Side-chain replacements in a minibinder directed at dUMP phosphatase

A tryptophan, set in a helix one turn from a lysine, was the most distinctive residue of the site studied on dUMP phosphatase from Enterobacterales. The site also included other aromatic and aliphatic side chains and several acidic loops.

Target sequence: MIKQFDCILFDADETLFEFDAYIGLNKMFAQHGITFSLEDYQNYQALNKPLWTAYQQHEIDAEQLKTRRFDPWAKVLNLPASTLNQQFLASMAEICQPLPGAKALLEAIAPHVRIGIITNGFADLLHARLASTGFGDYFQVLTISEQFGLAKPAPEIFQHTLEQLEGCQPERTLMVGDTPESDIAGGINAGMKTCWLDHGDKTLPETIKPDWQVSTLSALQALLV

Starting binder, 63 residues: RVAALYKYIKNPPEYKRFSRRKRKNLKFIFDKYERLGVDPDEPFEKFEKLVMEFLDDPDGDEV

Predicted structure:
């Protein structure tokens, strides 16, 4: 199956790398001697989710998002919110593991295709994960919505990524991701083939039809190679 | 009561499945409770409700 592709593009969070804000927050707050409760996490997400919506609608920038979600704790701890954000992203990078099968998949496909990342996540977190895992050399392009200025599923971020991969045509490109509304819808609208990585935690809308669906990266490798 | 809840969540009914991330979070939550003895969110009914709400919430990639 890999012969039909010149390029394979991946989402980062919960596609190649684990993403766990709950454990990351617990780890960061433990450094301050704080037992971060489930209620604290619920309160965090009550701030964080609207800030992400505002960020995706271009009402705030990434720095405002990163800091404002920590404003209550910055006051309690008498620290800059930017310091708490830096410590949180460091804790996230420390707990970051490649998803099962990620390294084997990347090694198996690298001789055959060019590989890229398209992420709606933060640049500093992605680069920290690439450094900690040693995965950086697999990727010919890293496209990050924070730096590009538009997020998935906007067609412009997919088109920009292909332009950086000179000679890659949409119809010979596979987009792999775990989020139907951004990764799969965005890949389809860009004219790409798509593979949904189904962790069992999301619902596939009836209007979004991926070309392939797998539950593990090892299953994706078996389809491709 | 805590042990019974944990045993149930580790072996959920067939119609419920937990992602790899939620299973890891479950282990983390109950290892913390076992070490500390009491979640700061007491009483137990509140803790159980928060655990079930956490597990039923869709996993997000945005943070």
């Amino acid at each position: 199956m890999i012969k039909q592709f010149d390029c394979i593009l991946f989402d980062a969070d919960e596609t190649l790398f684990e993403f766990d804000a709950y454990i990351g927050l617990n780890k960061m707050f433990a450094q301050h001697g704080i037992t971060f409760s489930l209620e604290d996490y619920q309160n965090y997400q009550a701030l964080n989710k609207p800030l992400w919506t505002a960020y995706q609608q271009h009402e705030i920038d990434a720095e405002q998002l990163k800091t404002r979600r920590f404003d209550p704790w910055a006051k309690v701890l008498n620290l800059p919110a930017s310091t708490l954000n830096q410590q949180f992203l460091a804790s996230m990078a420390e707990i970051c593991q490649p998803l099962p099968g990620a390294k084997a998949l990347l090694e198996a496909i690298a001789p055959h295709v060019r590989i890229g990342i398209i992420t709606n996540g933060f640049a500093d977190l992605l680069h920290a994960r690439l450094a900690s895992t040693g995965f950086g050399d697999y990727f010919q392009v890293l496209t990050i919505s924070e730096q590009f200025g538009l997020a998935k599923p906007a067609p412009e971020i997919f088109q920009h990524t292909l332009e950086q991969l000179e000679g890659c045509q949409p119809e010979r490109t596979l987009m792999v991701g775990d989020t139907p509304e951004s990764d799969i819808a965005g890949g389809i609208n860009a004219g790409m083939k798509t593979c949904w990585l189904d962790h069992g935690d999301k619902t596939l809308p009836e209007t979004i039809k991926p070309d392939w669906q797998v539950s593990t990266l090892s299953a994706l490798q078996a389809l491709l190679v | 009561r805590v042990a019974a809840l944990y045993k149930y969540i580790k072996n959920p009914p067939e119609y419920k499945r937990f992602s790899r991330r939620k299973r890891k979070n479950l282990k983390f939550i109950f290892d913390k409770y076992e070490r500390l003895g009491v979640d700061p969110d007491e009483p137990f009914e509140k803790f159980e409700k928060l655990v079930m709400e956490f597990l039923d919430d869709p996993d997000g990639d945005e943070v």

None of the binders was made or assayed, and all structures and binding effects were computed. Each variant was built on the best design so far, termed the template.

(1) Asn25Asp altered a residue in the binder's third helix that only grazed target Asp20, Tyr22 and Ile23. The replacement was predicted to make the binder far looser than the template. No reliable complex emerged, possibly because the new carboxylate was repelled by target Asp20.

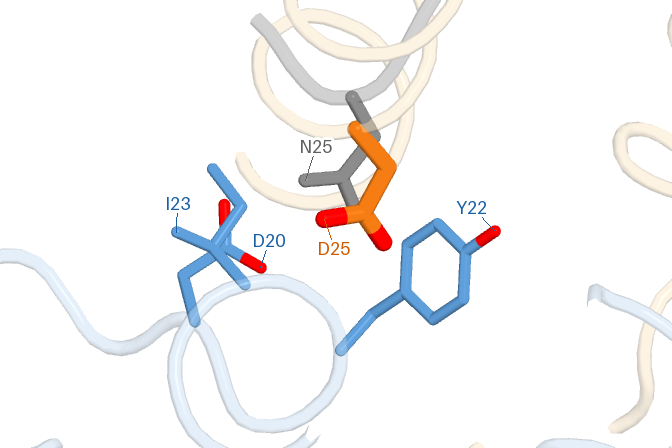
Asn25Asp, with the old side chain in gray, the new in orange, and target Asp20, Tyr22 and Ile23 in blue. In every panel, a dashed line is a polar contact in that particular model; only those that persist from model to model count as bonds in the text.

(2) Asp59Glu lengthened a residue in the binder's C-terminal tail that lay against the like-charged target Asp201. The variant was modelled to bind about as well as the template, which was kept. The glutamate hydrogen-bonded to target Tyr41 instead, apparently an even exchange.

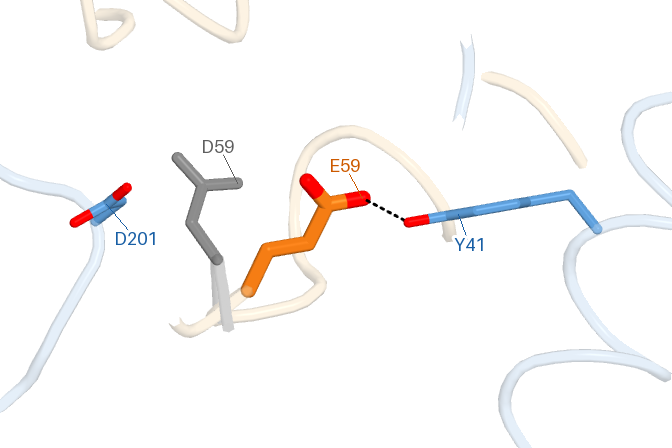
Asp59Glu with target Tyr41 and Asp201.

(3) Gly60Thr added a side chain where the tail brushed target Phe19. Computationally, this binder bound more favorably than the template and took its place. The threonine scarcely reached target Phe19 and Gln45, but binder Arg21 now rested on target Phe19, and binder Asn25 engaged target Asp20 and Tyr22, while some packing elsewhere was lost. The benefit may have been indirect, through a less flexible tail.

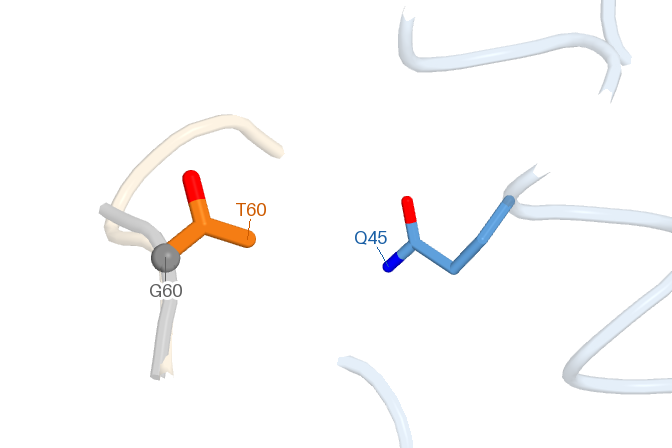
Gly60Thr with target Gln45.

(4) Arg21Val, Phe28Leu and Thr60Val were combined. In the third helix, the arginine had lain against target Glu14, Phe19 and Asp20, hydrogen-bonding to the Phe19 backbone, and the phenylalanine had covered target Tyr22, Ile23 and Asn26; the threonine had made little contact. The set was expected to loosen binding greatly. The binder could not be placed with confidence, plausibly because two substantial interface side chains had shrunk.

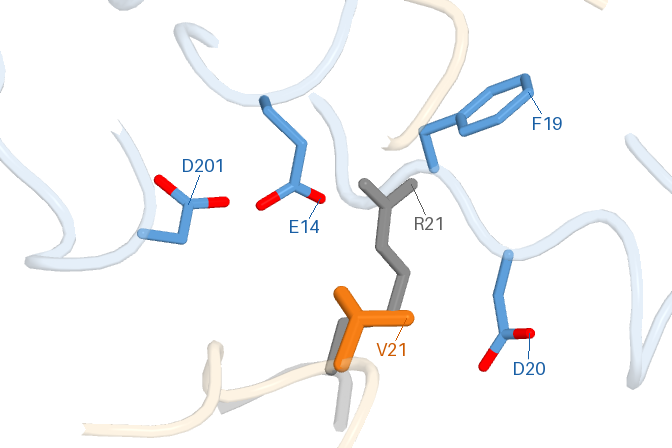
Arg21Val with target Glu14, Phe19, Asp20 and Asp201.

(5) Asp61Asn neutralized a tail residue that paired with target Lys202 but sat among target Asp11, Asp13, Glu14 and Asp178. The variant was predicted to bind about equally well and was not adopted. The asparagine hydrogen-bonded to target Asp178 and the Asp13 backbone, so relief of repulsion may have offset the lost salt bridge.

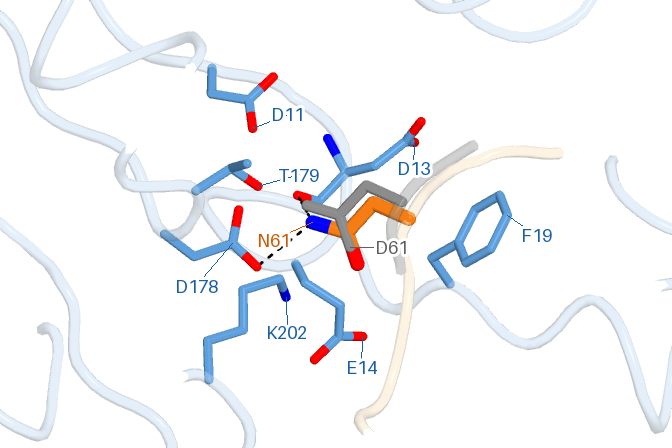
Asp61Asn with target Asp11, Asp13, Glu14, Asp178 and Lys202.

(6) Ile29Tyr, Phe54Val and Glu62Leu changed the third helix, fourth helix and tail, respectively. The isoleucine had contacted target Tyr22 and Leu38, the phenylalanine target Leu38, and the glutamate target Trp52 and Gln56. In the calculations, this binder compared very unfavorably with the template. It had no dependable bound position, perhaps because the hydrophobic fit around target Leu38 was disturbed.

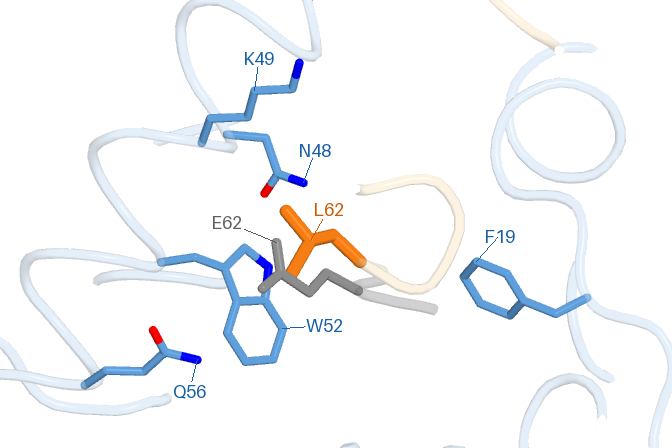
Glu62Leu with target Lys49, Trp52 and Gln56.

(7) Arg21Pro removed the arginine lying along target Glu14, Phe19 and Asp20. The predicted result was a much looser binder. No credible complex was obtained; proline could not have matched the arginine's reach and may also have distorted the helix.

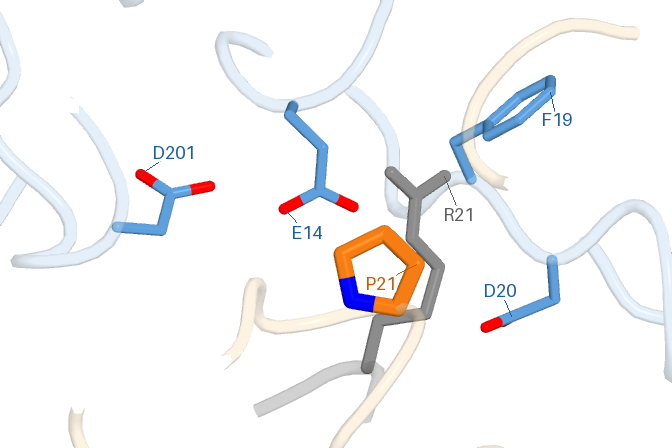
Arg21Pro with target Glu14, Phe19, Asp20 and Asp201.

(8) Arg21Phe exchanged the same arginine, with its hydrogen bond to the target Phe19 backbone, for an aromatic ring. The variant was computed to bind far worse. Its placement was uncertain, suggesting that bulk could not substitute for a positively charged hydrogen-bond donor beside this acidic loop.

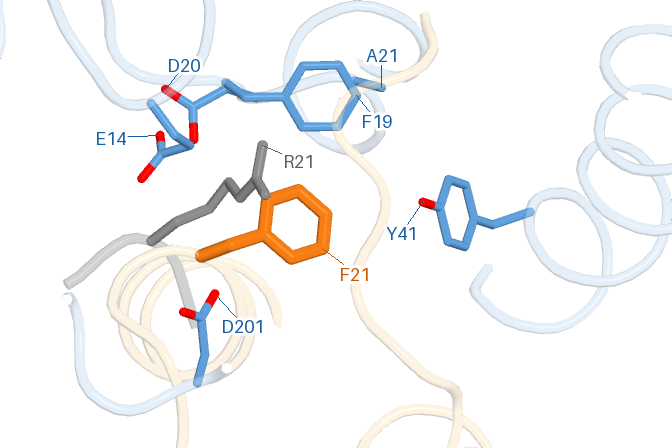
Arg21Phe with target Glu14, Phe19, Asp20 and Tyr41.

(9) Asp59Leu, Glu62Tyr and Val63Phe remodelled the tail. The aspartate had adjoined target Asp201 and the glutamate target Trp52 and Gln56, while the terminal valine had nestled among target Phe19, Phe88 and Phe122. Computationally, the binder bound much less favorably than the template. No trustworthy arrangement was found. The terminal ring may have been too large, although its effect was not isolated.

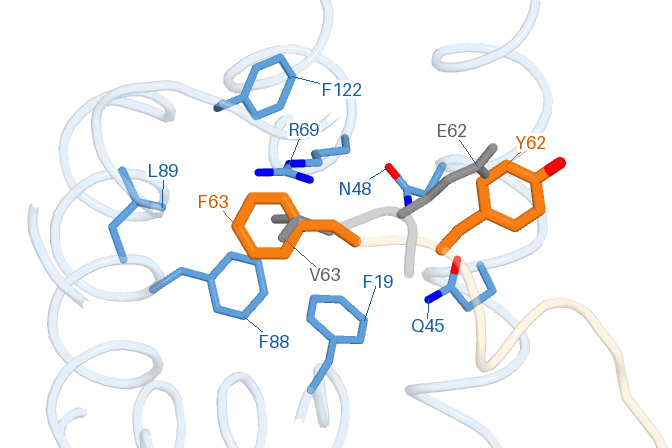
Val63Phe and Glu62Tyr with target Phe19, Asn48, Arg69, Phe88 and Phe122.

(10) Asn25Ile, Asp61Met and Glu62Phe made three polar positions hydrophobic. The asparagine had hydrogen-bonded to target Asp20, the aspartate had paired with target Lys202, and the glutamate had met target Trp52 and Gln56. Together they were predicted to loosen binding. The phenylalanine leaned on target Lys49 and Trp52, but the isoleucine and methionine made only glancing contact, and binder Arg21 lost packing. These losses probably outweighed any gain.

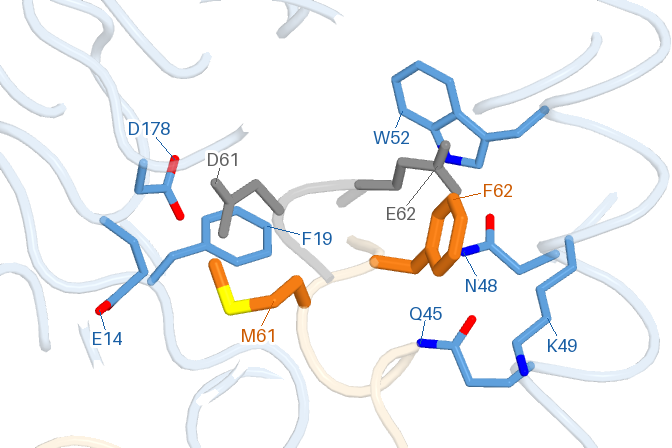
Glu62Phe and Asp61Met with target Glu14, Phe19, Gln45, Lys49 and Trp52.

(11) Pro12Thr, Glu62Leu and Val63Pro were introduced together. The loop proline had no persistent partner, the glutamate had touched target Trp52 and Gln56, and the valine target Phe19, Phe88 and Phe122. The variant was predicted to bind far better and became the template. Binder Leu62 lay against target Lys49 and Trp52, while binder Pro63 fitted among target Phe19, Trp52, Phe122 and Leu125, keeping backbone hydrogen bonds to target Tyr44 and Arg69. Binder Lys24 also gained a salt bridge to target Asp20. A stiffer, nonpolar terminus probably suited the tryptophan's surroundings, but no single replacement could be credited.

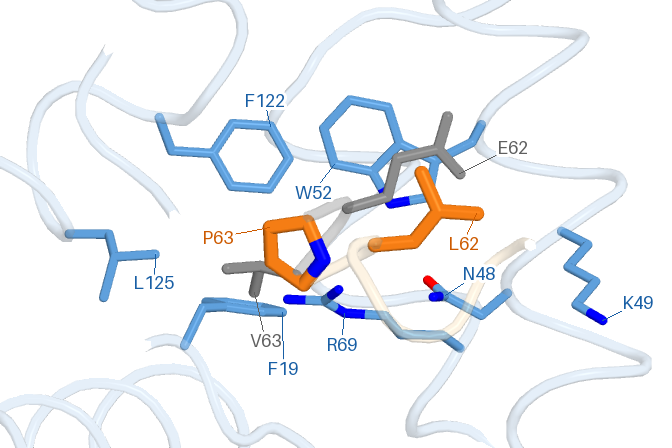
Val63Pro and Glu62Leu with target Phe19, Lys49, Trp52, Phe122 and Leu125.

(12) Arg20Phe, Phe28Tyr and Phe54Leu altered the binder's helices. The arginine had paired with target Glu18 and touched target Pro100; both phenylalanines had rested on target Tyr22 and its neighbors. Computed binding was far less favorable than for the template. The complex could not be modelled reliably, perhaps reflecting both the lost salt bridge and disrupted aromatic packing.

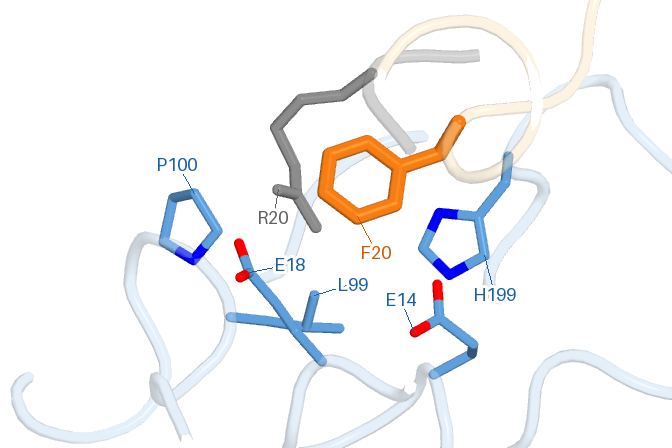
Arg20Phe with target Glu14, Glu18, Leu99 and Pro100.

(13) Asp61Asn was applied to the newer template, where the aspartate still paired with target Lys202 near target Asp178. It was predicted to leave the binder neither tighter nor looser and was not retained. The asparagine merely skimmed target Phe19 and Lys202, again consistent with attraction and repulsion being removed together.

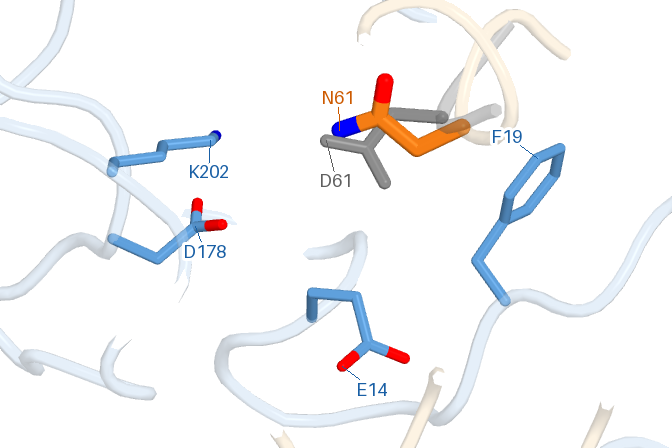
Asp61Asn with target Glu14, Phe19, Asp178 and Lys202.

(14) Arg21Gln, Asp57Glu and Leu62Tyr replaced, respectively, a helical residue touching target Glu14 and Phe19, a tail residue paired with target Lys49, and another resting on target Lys49 and Trp52. The variant was modelled to bind far worse. The glutamine hydrogen-bonded to target Glu14 and the Phe19 backbone, and the glutamate kept the salt bridge. However, the tyrosine packed only against target Trp52, and binder Lys24 parted from target Asp20. Lost positive charge and poorer tail packing may both have contributed.

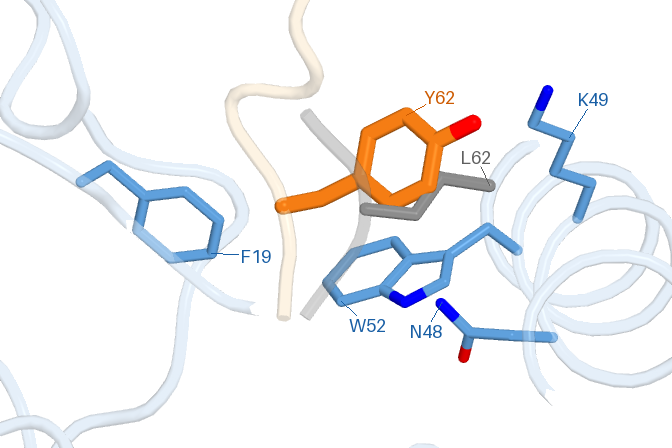
Leu62Tyr with target Phe19, Asn48, Lys49 and Trp52.

(15) Glu34Asp shortened a third-helix residue with no lasting target contact. Computationally, this binder bound less favorably than the template. The aspartate also lacked a partner, although binder Lys24 and Asp59 lost some packing. Direct contacts did not explain the result; aspartate's weaker helix propensity was one possibility.

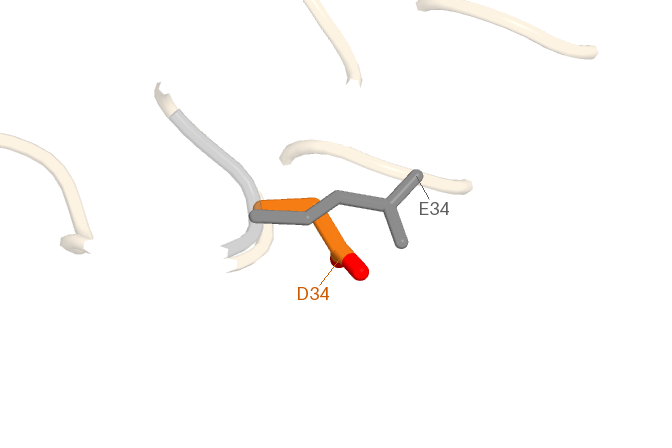
Glu34Asp, with no target residue near enough to be drawn.

(16) Lys24Arg, Asp57Glu and Asp61Asn changed residues that formed salt bridges: the helical lysine with target Glu18 and Asp20, and the tail aspartates with target Lys49 and Lys202, respectively. Predicted binding was neither tighter nor looser, and the template stood. The bridges to target Glu18 and Lys49 survived, and the asparagine's hydrogen bonds to target Asp13 and Asp178 may have compensated for those lost.

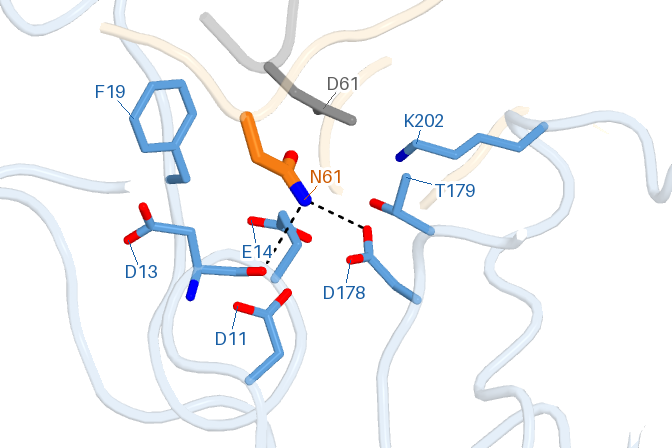
Asp61Asn with target Asp13, Glu14, Asp178 and Lys202.

The best design was variant 11, which carried Pro12Thr, Gly60Thr, Glu62Leu and Val63Pro. It was predicted to bind far better than the starting binder, through a confidently modelled interface.

Final sequence: RVAALYKYIKNTPEYKRFSRRKRKNLKFIFDKYERLGVDPDEPFEKFEKLVMEFLDDPDTDLP

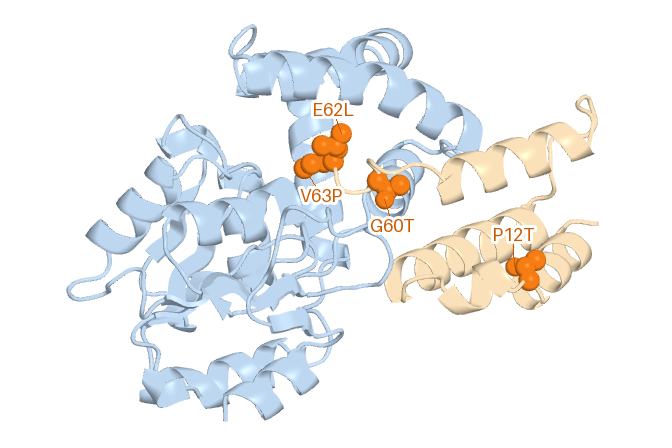
The final complex, with the target in pale blue, the binder in pale orange, and side chains differing from the start as orange spheres.

Overall, the predictions favored a binder that met three regions of the target. Against the acidic loop spanning target Glu14 to Asp20, they favored basic side chains at binder positions 20, 21 and 24, most clearly arginine at 21, and a neutral amide at 25. Over target Tyr22, Ile23 and Leu38, they favored keeping the hydrophobic binder residues Phe28, Ile29 and Phe54, although these were varied only in combination. In the tail, they favored Thr60 and a compact, nonpolar Leu62–Pro63 terminus against target Trp52 and Phe19. Conservative changes were tolerated at binder positions 24, 57, 59 and 61. The predictions disfavored proline or phenylalanine at binder position 21, aspartate at 25 or 34, and, on the weaker evidence of combined replacements, aromatic rings at 62 and 63.